Antibody Fv design against a Hyphomicrobiales XRE family transcriptional regulator

Target sequence: MTPEQCRAARGWLDWSQDNLASAAHVSLSTVRDFEKSRHVPIANNLAAMEAALEMQGIVFVDDGGTYGITYAKPEKEQGALDGIN

Starting Fv, with heavy chain (HC) and light chain (LC) each numbered sequentially: VH: EVQLVESGGGVVQPGRSLRLSCAASGFTFSSYQMHWVRQAPGKGLEWVAVILLNGRYKYYADSVKGRFTISRDNSKSTLYLQMNNLRAEDTAVYYCARIELFYSPSSGGIIVYGSYWGQGTLVTVSS VL: QSVLTQPPSVSAAPGQKVTISCSGSSSIVNIDTVSWYQQLPGTAPKLLIYDSSKRASGIPDRFSGSKSGTSATLGITGLQTGDEADYYCGTPTINPIYLVFGGGTKLTVL

Folding the sequences together gives this model.
């Protein structure tokens, strides 16, 4: 996940930096400094930030010079047939 | 419907290796983190490992760290667990699970929103 | 390594009410949500309660959940012989990503 992808993912979800910090259990300054390209978080923090966005349905694309995000709406009920396809 | 089918369980001697597979269907596999959870006979549930959507991030319980490797092939909708240097304590039913985590603004935290489990595969480590 | 403590067993007669507790250890400072799972004999676990108090789809309202601080409770009223199962509380973490289960509670319906 790049700073650009992180900002795009938050934009899609309509999340503030504080929302991401709360969801990932990281400090607000960790999110802010990452997105400003001031500091790369430690591996656990970066993974938690990425996981928090992925939990909401964000998929990060890093393929052959194509970079971005996609969104797949998550399933939210156990025992219900999910959106098969 | 969501289906998860584990395979590759069996009886092995201590110190040997075994690879578990989980075939997933009925959902977009690449959009979900996947888990392994085990249960020793007559015991409780023990979380084993998780792998994130593209396989970049993997996490393990301390009891298996350094011996087990979780992996996924999104093109085949298949989850794997490579188990090396097996011990008697690893004897359990191993479940493949899609455990849905979601940030709830109203709760202010991460919730388990849904979970789907396979039937499990038995691994017995015995001399 | 359960950091969630449950009673090992509870029992009650058909038609009665039972509660099952789940308590966090001091190391779980940010546990705000609890999920509950039913495991019938010989089957995989099934989600009953999520977000501490919400019933999963298809779960009857005689199952209820509540949370106060680092403690959670599963309530089951109108007990049926088919409710005889193991019950687990669980909580997710994210940094690092980890799923924590309680030790489990065996419910016997006498």
């Amino acid at each position: 996940m790049t700073p650009e992808q992180c900002r795009a993912a938050r934009g899609w979800l309509d999340w503030s930096q504080d929302n991401l910090a709360s969801a990932a259990h990281v400090s607000l300054s960790t999110v802010r400094d990452f997105e400003k390209s001031r500091h790369v978080p430690i591996a656990n923090n970066l993974a938690a930030m990425e996981a928090a966005l992925e939990m909401q349905g964000i998929v990060f694309v890093d393929d052959g010079g194509t970079y971005g995000i996609t969104y797949a709406k998550p399933e939210k009920e156990q025992g219900a047939l999910d959106g098969i396809n | 419907e969501v289906q998860l089918v584990e395979s590759g369980g069996g009886v092995v001697q201590p110190g040997r290796s075994l690879r578990l597979s989980c075939a997933a269907s009925g959902f977009t596999f690449s959009s979900y983190q996947m888990h392994w959870v085990r249960q020793a006979p007559g015991k409780g549930l023990e979380w084993v490992a998780v792998i994130l959507l593209n396989g970049r991030y993997k996490y393990y319980a301390d009891s298996v760290k350094g011996r087990f490797t979780i992996s996924r092939d999104n093109s085949k909708s298949t989850l794997y667990l490579q188990m090396n240097n097996l011990r008697a304590e690893d004897t359990a039913v191993y479940y493949c699970a899609r455990i849905e985590l979601f940030y709830s603004p109203s709760s202010g935290g991460i919730i388990v929103y849904g979970s789907y489990w396979g039937q499990g595969t038995l691994v017995t480590v015995s001399s | 390594q359960s950091v969630l403590t449950q009673p090992p067993s509870v029992s009650a007669a058909p038609g009665q009410k039972v509660t099952i507790s789940c308590s966090g250890s001091s190391s779980i400072v940010n546990i705000d949500t609890v999920s509950w799972y039913q495991q019938l004999p010989g089957t995989a676990p099934k989600l009953l309660i999520y977000d501490s108090s919400k019933r999963a789809s298809g779960i009857p309202d005689r199952f209820s959940g509540s949370k106060s601080g680092t403690s959670a409770t599963l309530g089951i009223t109108g007990l049926q012989t088919g409710d005889e199962a193991d019950y687990y509380c669980g909580t997710p973490t994210i940094n690092p990503i980890y799923l924590v289960f309680g030790g489990g509670t065996k419910l016997t319906v006498l």

Every structure and binding effect described here is a computational prediction, not a measurement.

The first variant changes HC tyrosine 103 to glutamate and LC isoleucine 94 to proline. It is far less likely to bind, by the model. In the starting design, HC Tyr103 in CDR-H3 rests against target Trp15, Ser22 and Ala23, and its backbone hydrogen-bonds to Gln56. LC Ile94 in CDR-L3 covers a largely nonpolar target patch including Ala23, Ala48, Ala51 and Met55. The variant cannot be placed reliably, so lost hydrophobic packing is only an inferred cause.

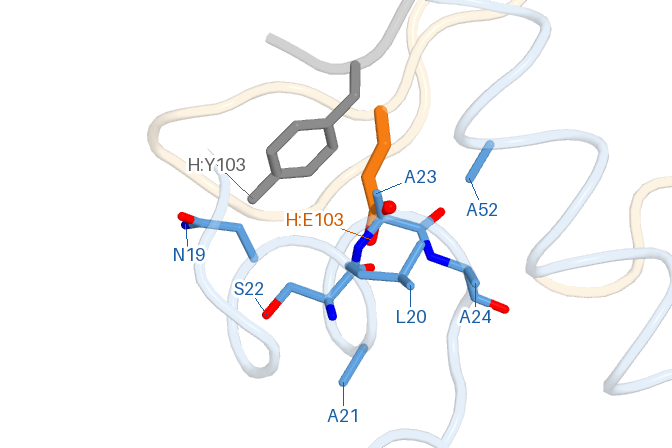
HC tyrosine 103 to glutamate, overlaid on the earlier pose near target Asn19, Ser22 and Ala23, with the old side chain gray, the new one orange and the target blue. Only one of the repeated predictions is pictured each time, with dashes for its possible hydrogen bonds; the text follows the consensus of the predictions, so the two can differ.

Changing HC leucine 53 to isoleucine and HC tyrosine 103 to proline greatly reduces predicted binding. HC Leu53 normally leans on target Glu54, but no trustworthy pose remains. Proline has neither an aromatic ring nor a backbone NH, which could undo the contacts at HC 103, though the isoleucine may share the blame.

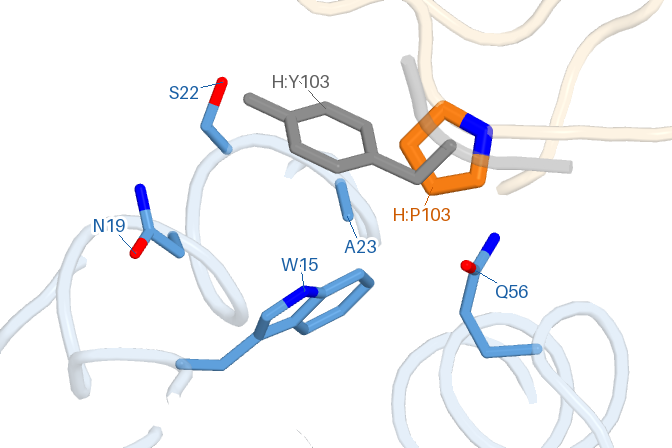
HC tyrosine 103 to proline, with target Trp15, Ser22, Ala23 and Gln56.

With HC tyrosine 103 to arginine and LC isoleucine 94 to proline, the Fv is predicted to bind much more weakly. The model finds no dependable arrangement. A positive charge may be a poor substitute for a ring beside target Trp15, but the accompanying proline prevents a separate verdict on arginine.

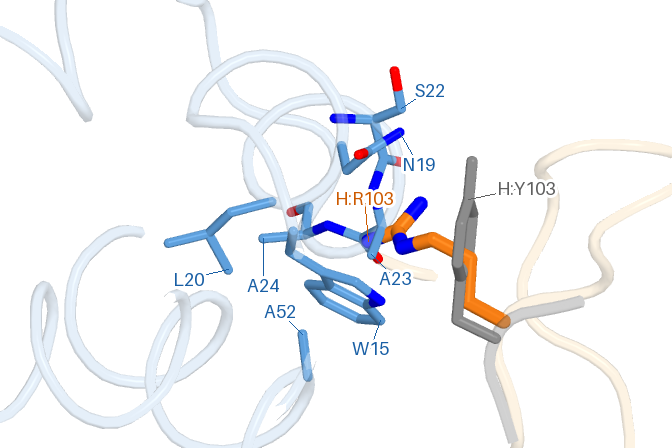
HC tyrosine 103 to arginine, overlaid on the earlier pose near target Trp15, Ser22 and Ala23.

HC leucine 101 to glutamate, alone, makes binding far less likely by the model. The leucine sits in CDR-H3 against target Met55, and without it the pose becomes uncertain. Burying a carboxylate against methionine probably costs hydration without supplying a polar partner.

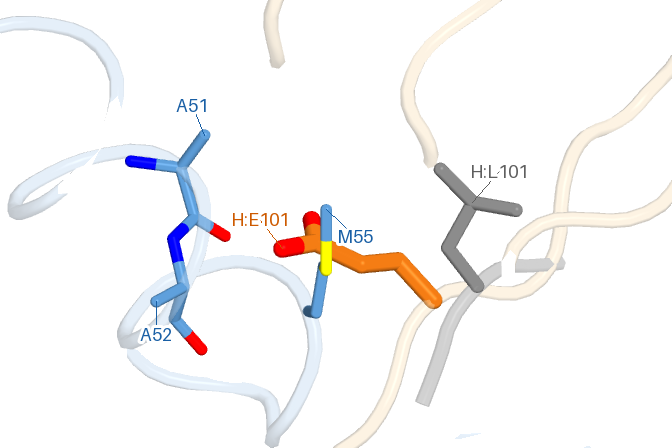
HC leucine 101 to glutamate, overlaid on the earlier pose near target Ala51, Ala52 and Met55.

The next variant combines HC tyrosine 57 to serine with LC serine 57 to glycine. Predicted binding is improved, and it becomes the incumbent. In CDR-H2, the tyrosine lay against target Ala47 and Glu50 and hydrogen-bonded to the latter, whereas the serine bonds to Glu54. LC Gly57 gives up a faint contact with the target's C-terminal tail. HC Arg98 gains a salt bridge to target Glu77, while HC Arg56 loses one to Glu50. Neither change can be credited alone.

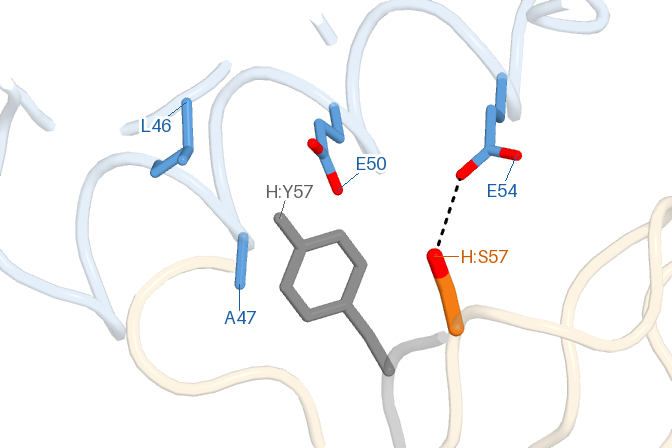
HC tyrosine 57 to serine, with target Ala47, Glu50 and Glu54.

HC tyrosine 59 to isoleucine leaves predicted binding essentially unchanged, and the incumbent stays. The isoleucine keeps the contact with target Ala47 and adds Asn44, but the pose shifts and HC Tyr32 loses its hold on target Glu75. The gains and losses appear to cancel.

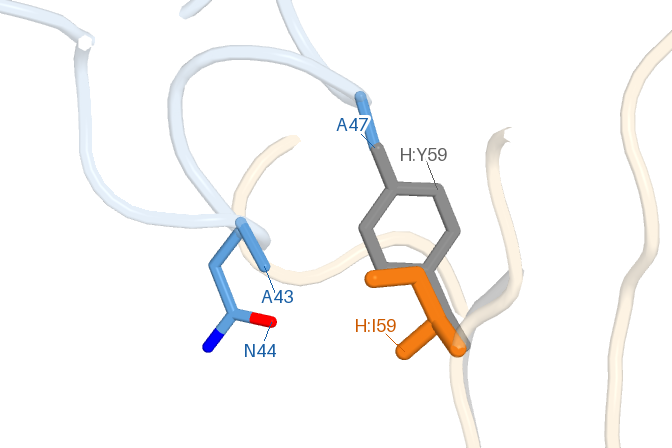
HC tyrosine 59 to isoleucine near target Asn44 and Ala47, with the old binder overlaid on the new pose.

A variant with HC asparagine 54 to serine and HC serine 57 back to tyrosine is predicted to bind more tightly, and takes over as incumbent. HC Asn54 only grazed the target, but the smaller serine hydrogen-bonds to Glu54 through both backbone and side chain. The restored tyrosine bonds to target Glu50, and the HC Leu53 backbone also engages Glu54. Together, the changes seem to give these two helical glutamates a better set of donors.

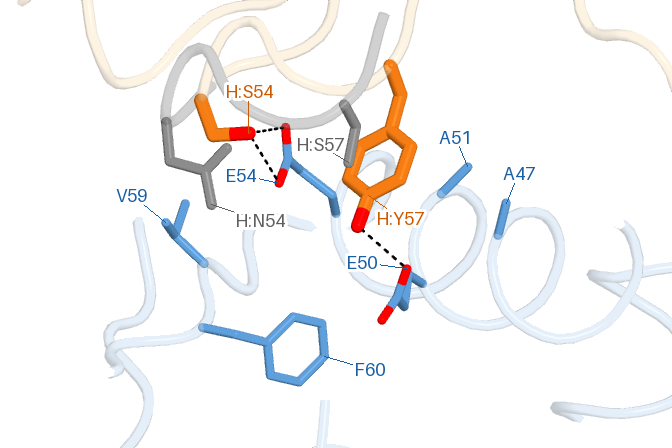
HC serine 57 to tyrosine and HC asparagine 54 to serine, with target Glu50, Ala51 and Glu54.

HC tyrosine 103 to glutamate, now by itself, sharply reduces predicted binding. No reliable pose replaces the ring's contacts with target Trp15, Ser22 and Ala23. This change is therefore damaging without any proline at LC 94, probably because it puts a charge where an aromatic surface fits.

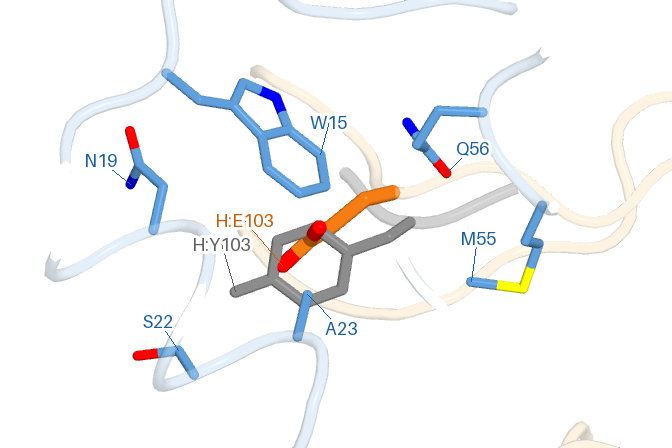
HC tyrosine 103 to glutamate, overlaid on the earlier pose near target Trp15, Ala23 and Gln56.

After HC tyrosine 57 to glycine and HC serine 106 to proline, the Fv is less likely to bind, by the model. Glycine forfeits the tyrosine's contacts with target Glu50 and Glu54, and the backbones of HC Leu53 and Ser54 lose their bonds to Glu54. HC 106 has no lasting target contact either way. A loosened CDR-H2 is the likelier cause, although proline could also reshape CDR-H3.

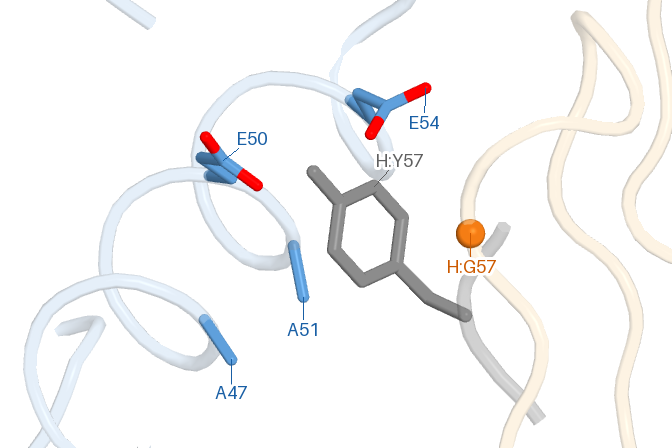
HC tyrosine 57 to glycine, with target Glu50, Ala51 and Glu54.

Predicted binding is reduced when HC glycine 55 to serine is paired with HC tyrosine 113 to phenylalanine. HC 55 just brushes target Glu54 before and after, while the ring at HC 113 moves from target Lys76 and Glu77 to Leu81. These contacts do not clearly explain the loss.

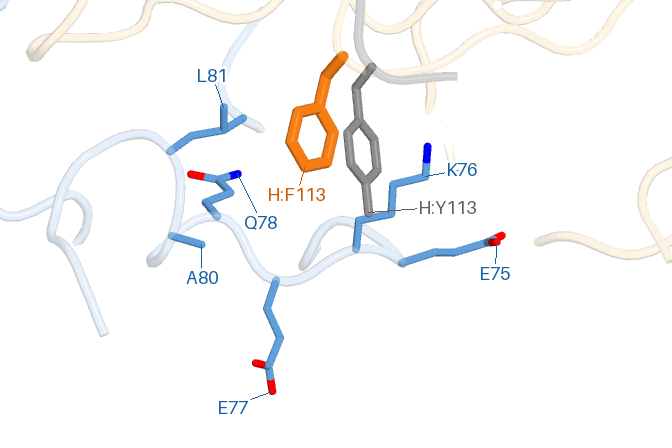
HC tyrosine 113 to phenylalanine, with target Lys76, Glu77 and Leu81.

Combining HC glutamine 33 to lysine with HC tyrosine 57 to isoleucine gives much weaker predicted binding. The model cannot settle on a pose. Lysine brings a charge to a CDR-H1 site that skims target Met55, and isoleucine cannot hydrogen-bond to Glu50 as the tyrosine does. Either could contribute.

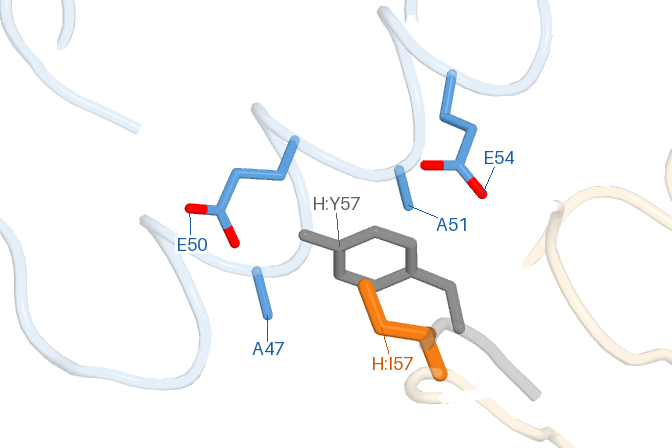
HC tyrosine 57 to isoleucine, overlaid on the earlier pose near target Glu50 and Glu54.

On its own, HC tyrosine 113 to phenylalanine makes little difference to predicted binding and is not kept. The ring again trades target Lys76 and Glu77 for Leu81, so its hydroxyl seems dispensable. This points to HC Ser55 as the problem in the earlier pairing, perhaps because the CDR-H2 turn needs glycine's backbone freedom.

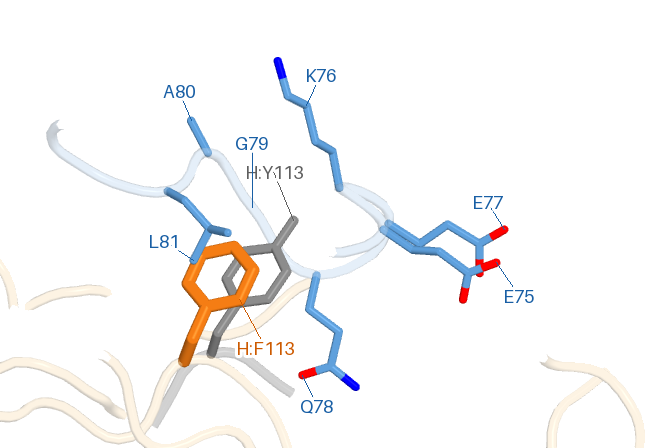
HC tyrosine 113 to phenylalanine, with target Lys76, Glu77, Ala80 and Leu81.

Another variant changes HC serine 31 to tyrosine, HC tyrosine 103 to phenylalanine and LC asparagine 95 to arginine. It is more likely to bind, by the model, and is the new incumbent. HC Tyr31 lies against target Ala72 and Glu75, where serine hardly reached the surface. HC Phe103 keeps the tyrosine's contacts and adds target Asn19. LC Asn95 had only glancing contacts in the previous incumbent, whereas the longer arginine hydrogen-bonds to target Asn45 and the backbones of His25 and Asn44. All three are plausible contributors, and none is tested alone.

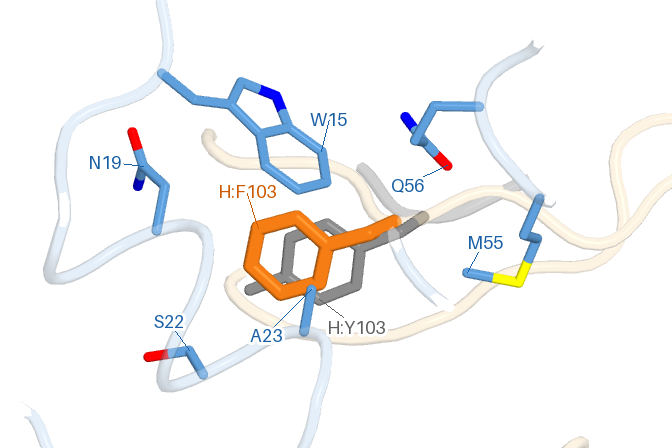
HC tyrosine 103 to phenylalanine, with target Trp15, Asn19, Ser22, Ala23 and Gln56.

With HC tyrosine 57 to asparagine and LC arginine 95 to tyrosine, the design is predicted to bind more weakly. HC Asn57 bonds to target Glu54 instead of Glu50. LC Tyr95 still touches target His25 and Ala48 but makes none of the arginine's hydrogen bonds, suggesting that bulk cannot replace those donors. The two effects are not separated.

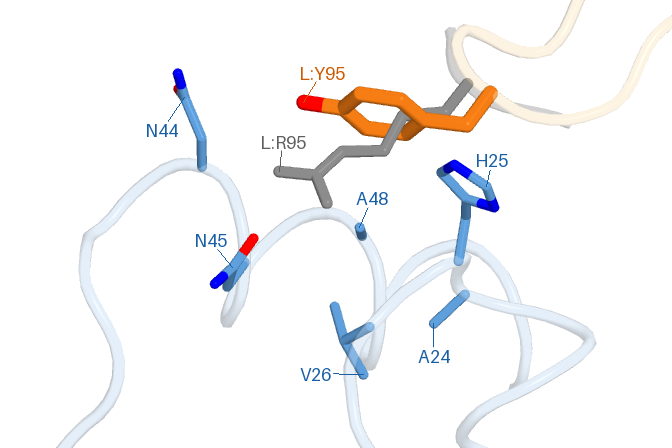
LC arginine 95 to tyrosine, with target His25, Asn44, Asn45 and Ala48.

HC leucine 52 to valine together with LC glycine 57 to aspartate greatly reduces predicted binding. The shorter valine keeps contact with target Glu54 but no longer reaches Ala51. The aspartate engages target Gln78 and the Gly79 backbone, while HC Thr28, Tyr31 and Tyr32 lose contacts with Glu75. Poorer helix packing and a displaced acidic tail are both possible causes.

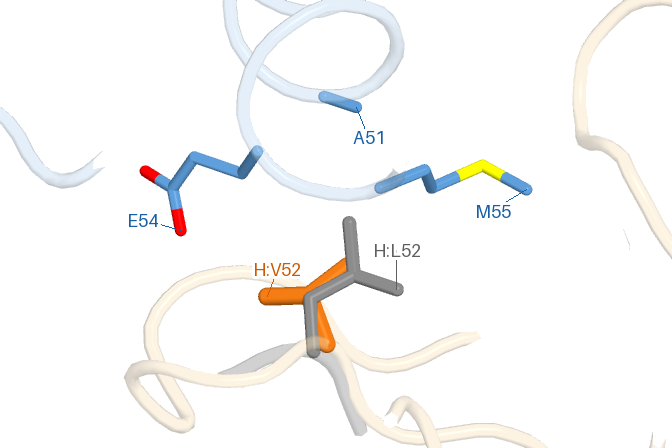
HC leucine 52 to valine, with target Ala51, Glu54 and Met55.

Predicted binding stays about level with LC alanine 56 to proline, so the incumbent stands. The alanine in CDR-L2 has no persistent target contact, and proline only skims Gly79, Asp82 and Ile84. Such light contact with the tail apparently adds little.

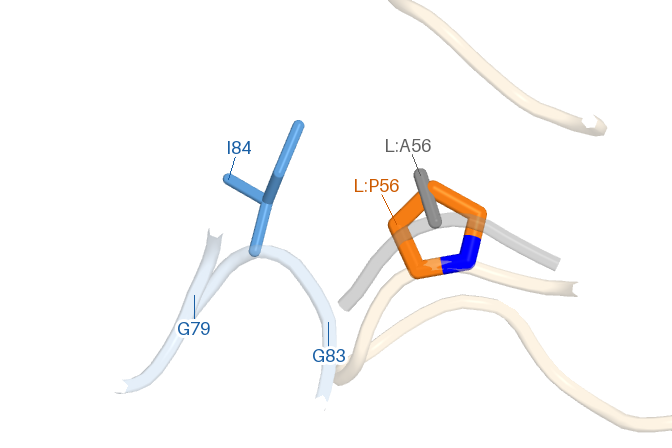
LC alanine 56 to proline, with target Gly79, Gly83 and Ile84.

LC tyrosine 98 to threonine improves predicted binding and is carried forward. Neither side chain consistently touches the target, and HC Phe103 loses its contact with target Asn19, so the contacts do not explain the gain. An indirect effect on the shape of CDR-L3 is possible.

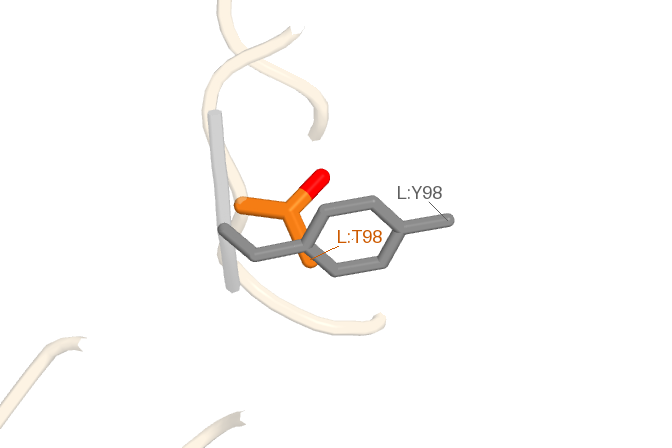
LC tyrosine 98 to threonine, with no target residue close enough to be drawn.

This incumbent is the best design overall, with a confidently modelled interface and much better predicted binding than the start. It carries HC Tyr31, Ser54 and Phe103, and LC Gly57, Arg95 and Thr98.

Final Fv: VH: EVQLVESGGGVVQPGRSLRLSCAASGFTFSYYQMHWVRQAPGKGLEWVAVILLSGRYKYYADSVKGRFTISRDNSKSTLYLQMNNLRAEDTAVYYCARIELFFSPSSGGIIVYGSYWGQGTLVTVSS VL: QSVLTQPPSVSAAPGQKVTISCSGSSSIVNIDTVSWYQQLPGTAPKLLIYDSSKRAGGIPDRFSGSKSGTSATLGITGLQTGDEADYYCGTPTIRPITLVFGGGTKLTVL

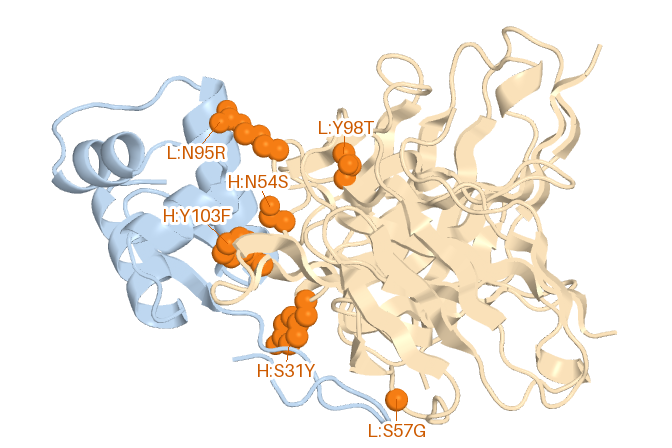
The whole final complex, with the target pale blue, the binder pale orange and side chains that differ from the start as orange spheres.

The predictions favor a hydrophobic center: leucine at HC 101 against target Met55, and an aromatic ring at HC 103 against target Trp15 and Ala23. Glutamate at either position is enough to cause a large predicted loss. HC Leu52 and LC Ile94 are also best retained, though their replacements appear only alongside other changes.

Around that center, the predictions favor hydrogen-bond donors. HC Ser54 and Tyr57 serve target Glu54 and Glu50, and LC Arg95 reaches target His25, Asn44 and Asn45. In the target's tail, HC Thr28, Tyr31 and Tyr32 surround Glu75, and HC Arg98 pairs with Glu77. Glycine at HC 55 and LC 57 and threonine at LC 98 are favored despite little direct contact, while HC 59, HC 113 and LC 56 tolerate the substitutions tried. The main things to avoid are charge or proline in the hydrophobic center and combinations that strip away the surrounding hydrogen bonds.